# Designing a minibinder against a Metallosphaera methyltransferase type 11

Target sequence: MVQDRKIPPFILDNPVRRAFSPPTRILDRFRDSIIPGMTVLDVGSGPGFFIPLLSRLVGEKGKVWAVDPDPRAIDRIKRKGLSNVEARVGSASSLSFLGDESVDFVFSNLVLCCLVDHKGAVDEMRRVMRRSARAYVSSRKGRGKDPRSVKEEEWKELLSKFKVIRSGSSFMEWWALVEK

Starting binder: ELTPSERRELRAMARAFAEMLLKNTTEAGLRRVHAQVKELFQDPEDRAEAFRVMREVLEARGSDAFDALMEAAQ

A model of the two together, with the target as the first chain:
Amino acid sequence: MVQDRKIPPFILDNPVRRAFSPPTRILDRFRDSIIPGMTVLDVGSGPGFFIPLLSRLVGEKGKVWAVDPDPRAIDRIKRKGLSNVEARVGSASSLSFLGDESVDFVFSNLVLCCLVDHKGAVDEMRRVMRRSARAYVSSRKGRGKDPRSVKEEEWKELLSKFKVIRSGSSFMEWWALVEK
Amino acid sequence: ELTPSERRELRAMARAFAEMLLKNTTEAGLRRVHAQVKELFQDPEDRAEAFRVMREVLEARGSDAFDALMEAAQ
């Protein structure tokens, strides 16, 4: 049975990634959709590569939820000591600890391509988003035989669940800023 | 499948991994770099190109690090 991928934190956060793809590289894709005081969800946060950036954008009166299935990744986030960040071991396709329409923005960077259940993850994102809330979503371009891969046709189908505000592609990924 | 621009970026990242290997002599460090390369270049053809670039850089510098990398990953 194929399972969701759990990637060790030291693989996800490494010097080459920080040099070529720092968190700020994609900031202009979604920054205008996050303002101080918001509640933001980082779905599939890994060890928190984006967490310090998101924490800063929402400010001390805002909140960031970080969710990842790997408890080692969650431990690394907690050790950052950020007072406006709440980290939880959990699945992208089952966010039961969050109520309907409880978050102002969803950040889901390179997560779908790790999951078996793409539709379930998108349904959960939409469920927790407030009306007219936005999400940043990205996935690796599916080119291989991995059953978790997202190919272009499926990417378009997943995005059809939203109003697309902006979208594009870069080196190995598709991305979109979408609205519920 | 990659555009020329995307291929240039792939090769630049592969060269950066090669530079990391010039500094790293521990077996554990080699396994970590191998795992990082494998995760970054998940497509087998892209990965093969990345490893080819890494080998070229390291061999041009007279380093055994590529052979050590592949041995540590087995």
């Amino acid at each position: 049975m194929v399972q969701d991928r759990k990637i060790p934190p030291f693989i996800l956060d490494n010097p080459v990634r920080r040099a070529f793809s720092p968190p700020t590289r994609i900031l202009d894709r979604f920054r205008d959709s996050i303002i101080p005081g918001m509640t933001v969800l980082d779905v599939g946060s890994g060890p928190g590569f984006f967490i310090p950036l998101l924490s800063r954008l929402v400010g001390e009166k805002g909140k960031v939820w970080a969710v990842d299935p790997d408890p080692r990744a969650i431990d690394r986030i907690k050790r950052k000591g950020l007072s406006n960040v709440e980290a939880r071991v959990g699945s992208a396709s089952s966010l039961s600890f969050l109520g309907d329409e409880s978050v102002d923005f969803v950040f889901s960077n390179l997560v779908l391509c790790c999951l078996v259940d793409h539709k379930g993850a998108v349904d959960e994102m939409r469920r927790v988003m407030r009306r007219s809330a936005r999400a940043y979503v990205s996935s690796r371009k599916g080119r291989g035989k991995d059953p978790r891969s997202v190919k272009e046709e499926e990417w378009k189908e997943l995005l059809s669940k939203f109003k697309v505000i902006r979208s594009g592609s870069s080196f190995m990924e598709w991305w979109a800023l979408v609205e519920k | 499948e990659l555009t020329p621009s995307e291929r240039r970026e792939l090769r630049a990242m592969a060269r950066a991994f090669a530079e990391m290997l010039l500094k790293n002599t521990t077996e554990a460090g080699l396994r970590r770099v191998h795992a990082q390369v494998k995760e970054l270049f998940q497509d087998p053809e892209d990965r093969a190109e990345a490893f080819r670039v890494m080998r070229e850089v390291l061999e041009a510098r007279g380093s055994d690090a590529f052979d050590a990398l592949m041995e540590a990953a087995q």

The structures and effects described here are predictions from a structural model, plausible but untested by experiment.

## Mutant 1

Q: What does Q36→E/Q42→T do to the starting binder?

A: It is predicted to be harmful. Binder Q36, in helix 2, hydrogen-bonds to the backbone of target F10 and rests against I11 and N14, while loop residue Q42 only grazes target R5 and R140. The mutant has no reliable placement on the target. Glutamate loses the amide's hydrogen-bond donor and brings charge to a largely hydrophobic patch, a possible cause. The starting binder stays.

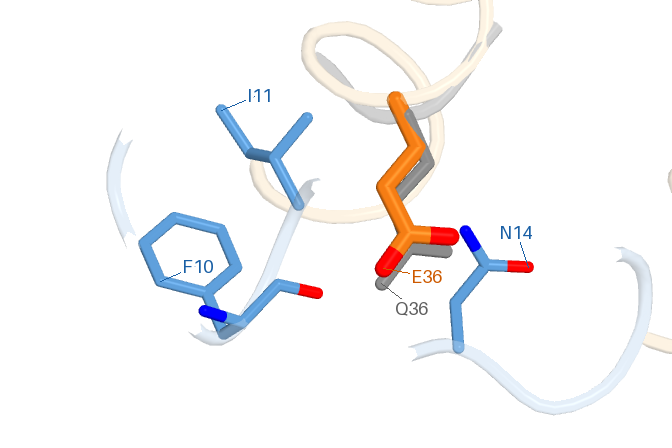
Q36→E, overlaid on the earlier design's pose, near target F10, I11 and N14, with the old side chain gray, the new one orange and target residues blue. Each close-up shows one of several predicted models, with close polar atoms joined by dashes; the text follows the consensus of the predictions, so the two can differ.

## Mutant 2

Q: How does E39→S/F41→N fare?

A: The pair is expected to hurt. Binder E39, in helix 2, forms a salt bridge with target R5, touches I7 and I11, and makes a backbone hydrogen bond to R140. Loop residue F41 lies against target F171. The mutant's binding mode is uncertain, perhaps because small polar residues replace both a charge and an aromatic ring. Neither edit is kept.

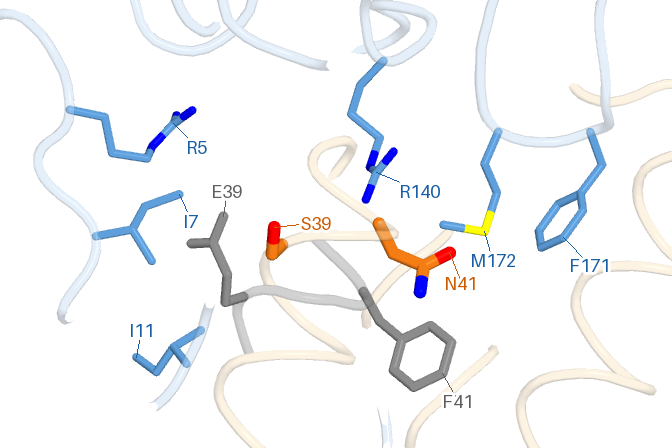
E39→S/F41→N with target R5, I7, I11, R140, F171 and M172.

## Mutant 3

Q: What happens with E6→I/A16→I in helix 1?

A: Binding is predicted to weaken. Binder E6 contacts target F171, and A16 sits against target V16 and F20. The model cannot place the mutant with confidence. A branched isoleucine may crowd the space alanine occupies, though either edit could be responsible. Both are dropped.

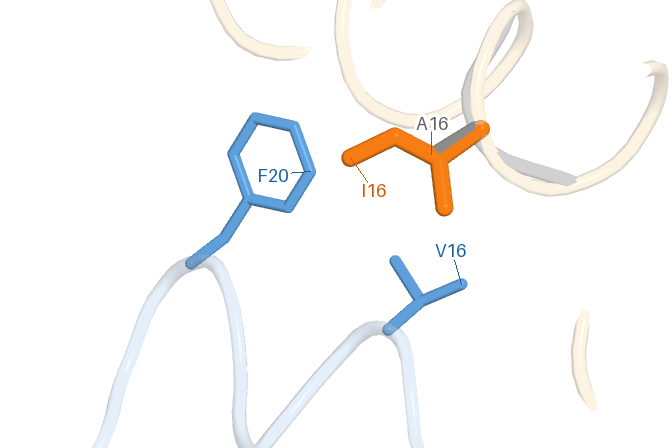
A16→I, overlaid on the earlier design's pose, near target V16 and F20.

## Mutant 4

Q: What is the effect of Q36→M/D46→V?

A: It is predicted to be helpful. Binder M36 gives up glutamine's hydrogen bond but lies along target F10, I11 and N14, where a flexible, nonpolar chain plausibly fits well. In helix 3, D46 loses its salt bridge to target R143, and the new valine meets F171. Both edits trade polar bonds for hydrophobic contact, so their contributions cannot be separated. This becomes the best design so far.

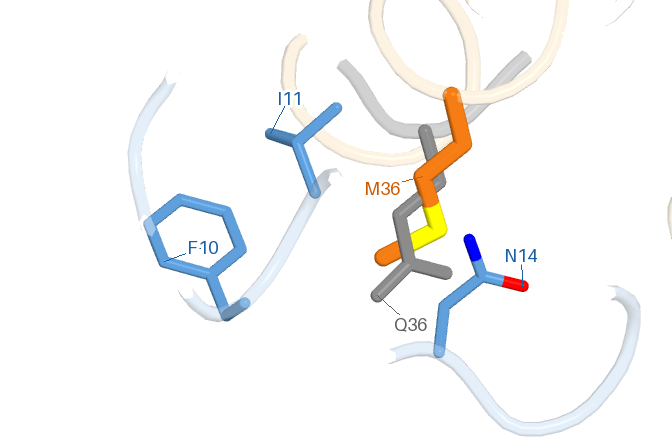
Q36→M with target F10, I11 and N14.

## Mutant 5

Q: What does L10→M/L40→E do to the best design so far?

A: It is predicted to strengthen binding greatly. In helix 2, binder L40 touches target M172, whereas E40 forms a salt bridge with target R17. In helix 1, L10 contacts target F171, but M10 has no lasting partner. Binder A16 also regains a contact with target F20, and D43 reaches F171. The new charge pair is the likeliest explanation, although it is not tested alone. Both edits carry forward.

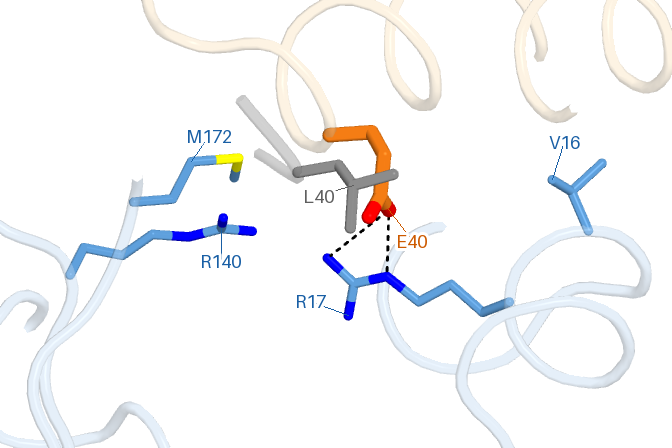
L40→E with target V16, R17, R140 and M172.

## Mutant 6

Q: How does F17→Y in helix 1 fare?

A: This edit is expected to help. Either ring at binder position 17 rests on target V16, and binder E39 now picks up a contact with target I7. Tyrosine adds a hydroxyl but shows no new hydrogen bond to the target, so the contacts explain little of the gain. Y17 joins the best design so far.

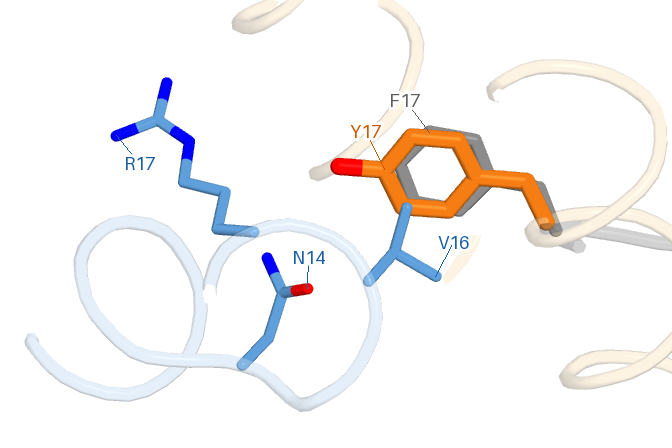
F17→Y with target N14, V16 and R17.

## Mutant 7

Q: What follows from M36→L/D43→V?

A: The combination is predicted to be very harmful. Binder L36 keeps methionine's partners, target F10, I11 and N14. Loop residue D43 pairs with target R143 and touches F171, but valine merely brushes K141 and R143. Binder E45 takes over the bridge to R143, while A35 and V46 lose target I11 and F171, respectively. Losing the aspartate may be the main cost, though leucine's branched shape could also matter. Neither edit is kept.

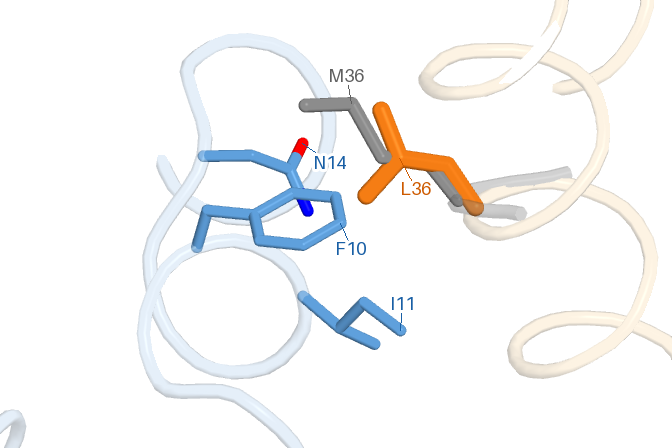
M36→L with target F10, I11 and N14.

## Mutant 8

Q: What does E1→G/E39→D do?

A: It is expected to hurt. Binder E1, at the chain's tip, hardly reaches target F171, and glycine has no stable contact. The shorter D39 keeps target R5 and I11 and adds a salt bridge to R17, but loses I7 and the backbone bond to R140. The extra charge pair may not repay those losses. The mutant is set aside.

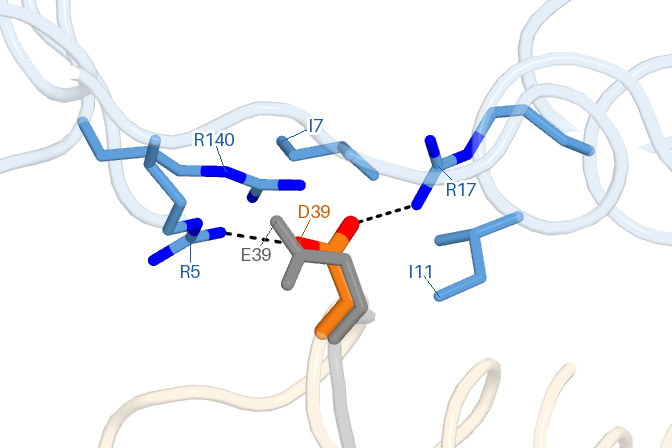
E39→D with target R5, I7, I11, R17 and R140.

## Mutant 9

Q: What about A12→L in helix 1?

A: A large weakening of binding is predicted. Binder position 12 contacts target F20 with either side chain, and no other contact changes. The cause is therefore unclear, but there may be room for little more than a methyl group beside this ring. A12 stays.

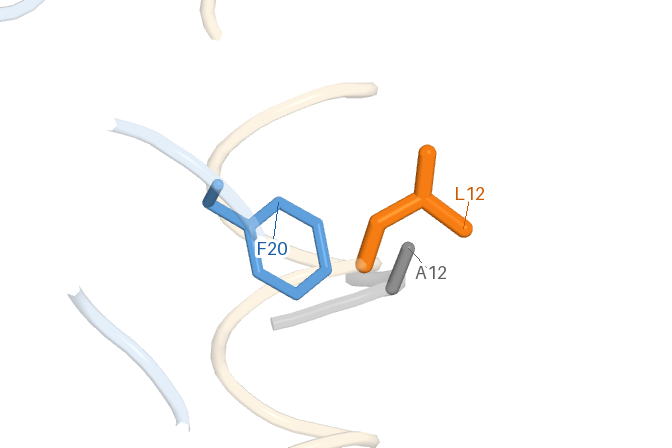
A12→L with target F20.

## Mutant 10

Q: How does M13→L/Y17→W in helix 1 fare?

A: It is expected to hurt badly. Binder M13 spans target V16 and F20, whereas leucine touches F20 and F171. W17 keeps target V16 and adds N14. Binder E6 gains contacts with target K141, S170 and F171, but A16 leaves target V16 and the E40 bridge to R17 breaks. The changed side-chain shapes may shift the binder on its site. Both edits are discarded.

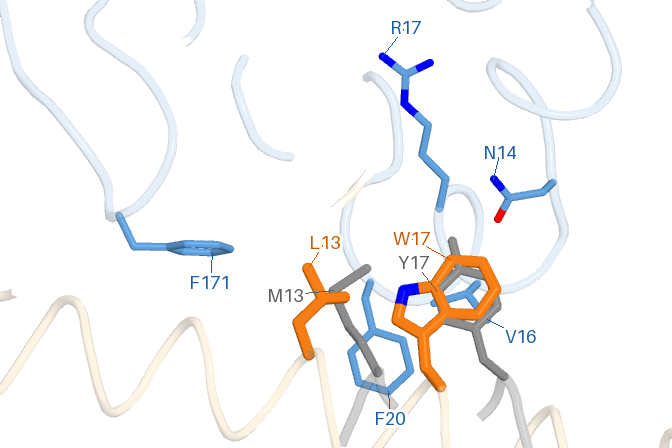
M13→L/Y17→W with target N14, V16, R17, F20 and F171.

## Mutant 11

Q: What is the effect of A12→E/E40→R?

A: The prediction is much weaker binding. Binder R40 loses glutamate's salt bridge to target R17 and brings a positive charge close to R140, where repulsion is likely. E12 still touches target F20 but puts a larger, charged group beside the ring. Either change could be costly, and neither is kept.

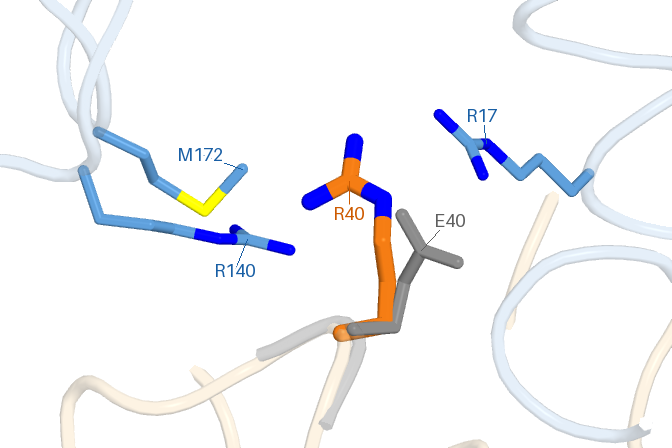
E40→R with target R17, R140 and M172.

## Mutant 12

Q: What happens with T26→S/E39→D?

A: This pair is predicted to be very harmful. Binder loop position 26 stays clear of the target with either residue. D39 keeps target I11 and the backbone bond to R140, but exchanges R5 and I7 for salt bridges to R17 and R140. Binder F41 gains target F171 as D43 and V46 lose it. Glutamate's longer reach may matter, though the loop edit could affect the fold. The mutant is dropped.

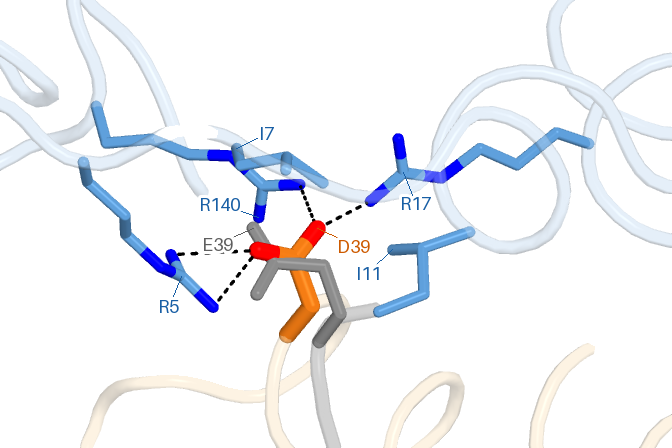
E39→D with target R5, I7, I11, R17 and R140.

## Mutant 13

Q: What does E27→P/Q42→E do?

A: It is predicted to weaken binding. Binder position 27, in helix 2, makes no consistent target contact before or after. Q42 skims target R5, R140 and M172, while E42 skims only R140. Binder E6 replaces D43 against target F171. These modest shifts offer no clear explanation. Neither edit carries forward.

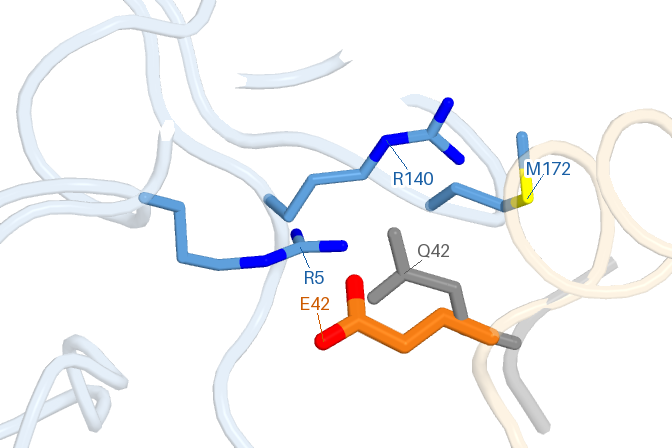
Q42→E with target R5, R140 and M172.

## Mutant 14

Q: How does A16→K/D43→V fare?

A: It is expected to hurt severely, and no dependable binding mode emerges. Lysine puts a long, charged chain where binder A16 meets hydrophobic target V16 and F20. Valine removes the charge that pairs binder D43 with target R143. Both are plausible causes, and both are discarded.

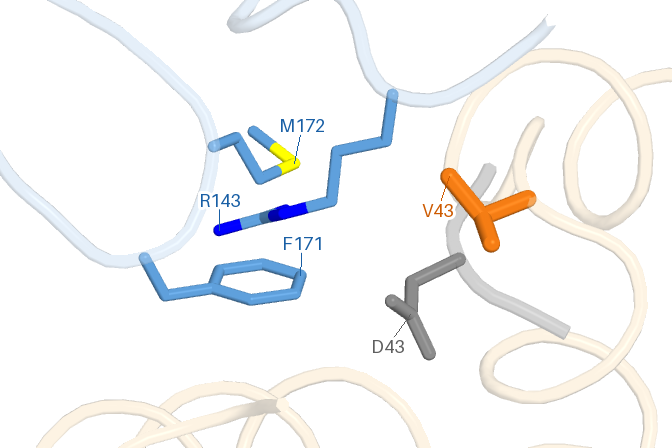
D43→V with target R143, F171 and M172.

## Mutant 15

Q: What follows from M20→L/Q42→E?

A: The edits are predicted to be harmful. In helix 1, binder L20 retains methionine's contacts with target P15 and V16. E42 turns a glancing contact with target R5 into a salt bridge, and binder E6 again displaces D43 from target F171. The contacts leave the decline unexplained, showing that an added salt bridge need not improve a design. The best design so far is unchanged.

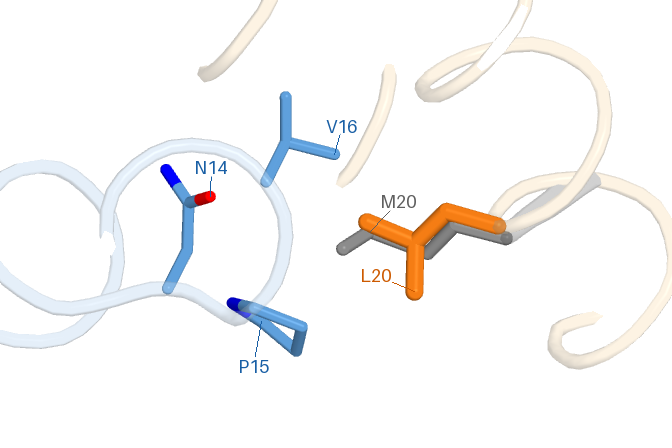
M20→L with target N14, P15 and V16.

## Mutant 16

Q: What about L2→F, in the binder's opening loop?

A: It is predicted to weaken binding sharply. Both side chains touch target F171. Binder E6 gains that ring as D43 loses it, and E40 adds a salt bridge to target R140. The larger phenylalanine may disturb the arrangement around F171, but the contacts hardly account for so large a loss. L2 stays.

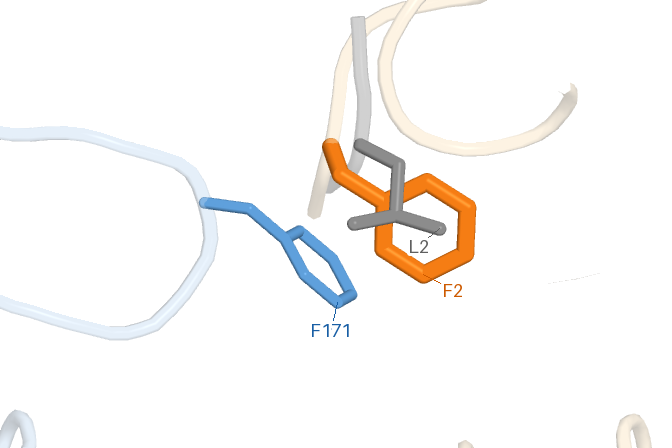
L2→F with target F171.

## Mutant 17

Q: What does M36→Y/E39→D do?

A: It is expected to hurt. Binder Y36 keeps target F10, I11 and N14 and adds P15, while D39 again swaps target R5 and I7 for R17 and R140. Binder E6 gains target K141, S170 and F171, but A35 loses I11, and D43 and V46 lose F171. A bulkier ring beside a shorter acid may reseat helix 2. Neither edit is kept.

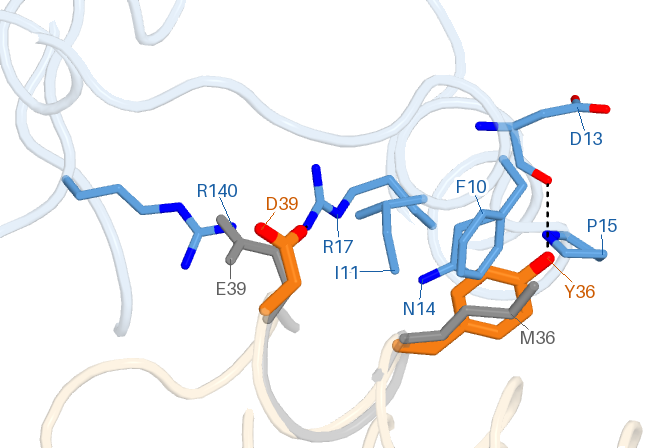
M36→Y/E39→D with target F10, I11, D13, N14, P15, R17 and R140.

## The best design overall

Mutant 6 is the best design, carrying L10→M/F17→Y/Q36→M/L40→E/D46→V. Its interface is modelled with confidence, and it is predicted to bind far better than the starting binder.

Final binder: ELTPSERREMRAMARAYAEMLLKNTTEAGLRRVHAMVKEEFQDPEVRAEAFRVMREVLEARGSDAFDALMEAAQ

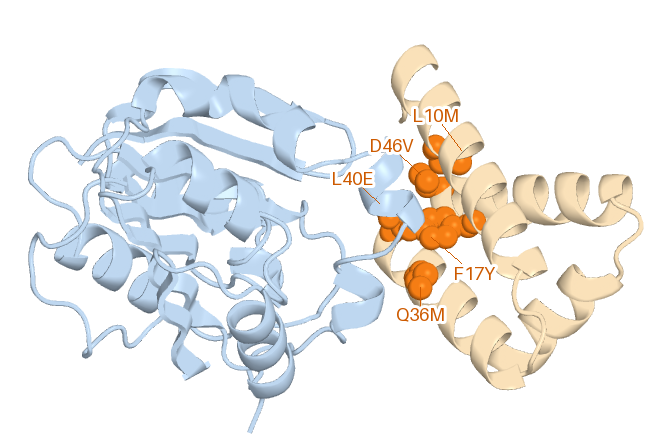
The final complex, with the target pale blue, the binder pale orange and the side chains that differ from the start as orange spheres.

## What this target wants from a binder

The predictions favor a close hydrophobic fit over target P15, V16 and F20, made by small alanines at binder positions 12 and 16, methionines at 13 and 20, and tyrosine at 17. Target F10 and I11 are covered by binder R32, A35 and a flexible M36, and target F171 by L2, D43 and V46.

They also favor acids facing the target's arginines: binder E9 with R25, E39 with R5, E40 with R17 and D43 with R143. Every mutant that shortens E39 or removes the acid at 40 or 43 fares worse, although each carries a second edit.

The clearest things to avoid, because they are tested alone, are leucine at binder position 12 and phenylalanine at 2. Paired edits also argue against bulk at 16, positive charge at 40, and glutamate at 36 or 42.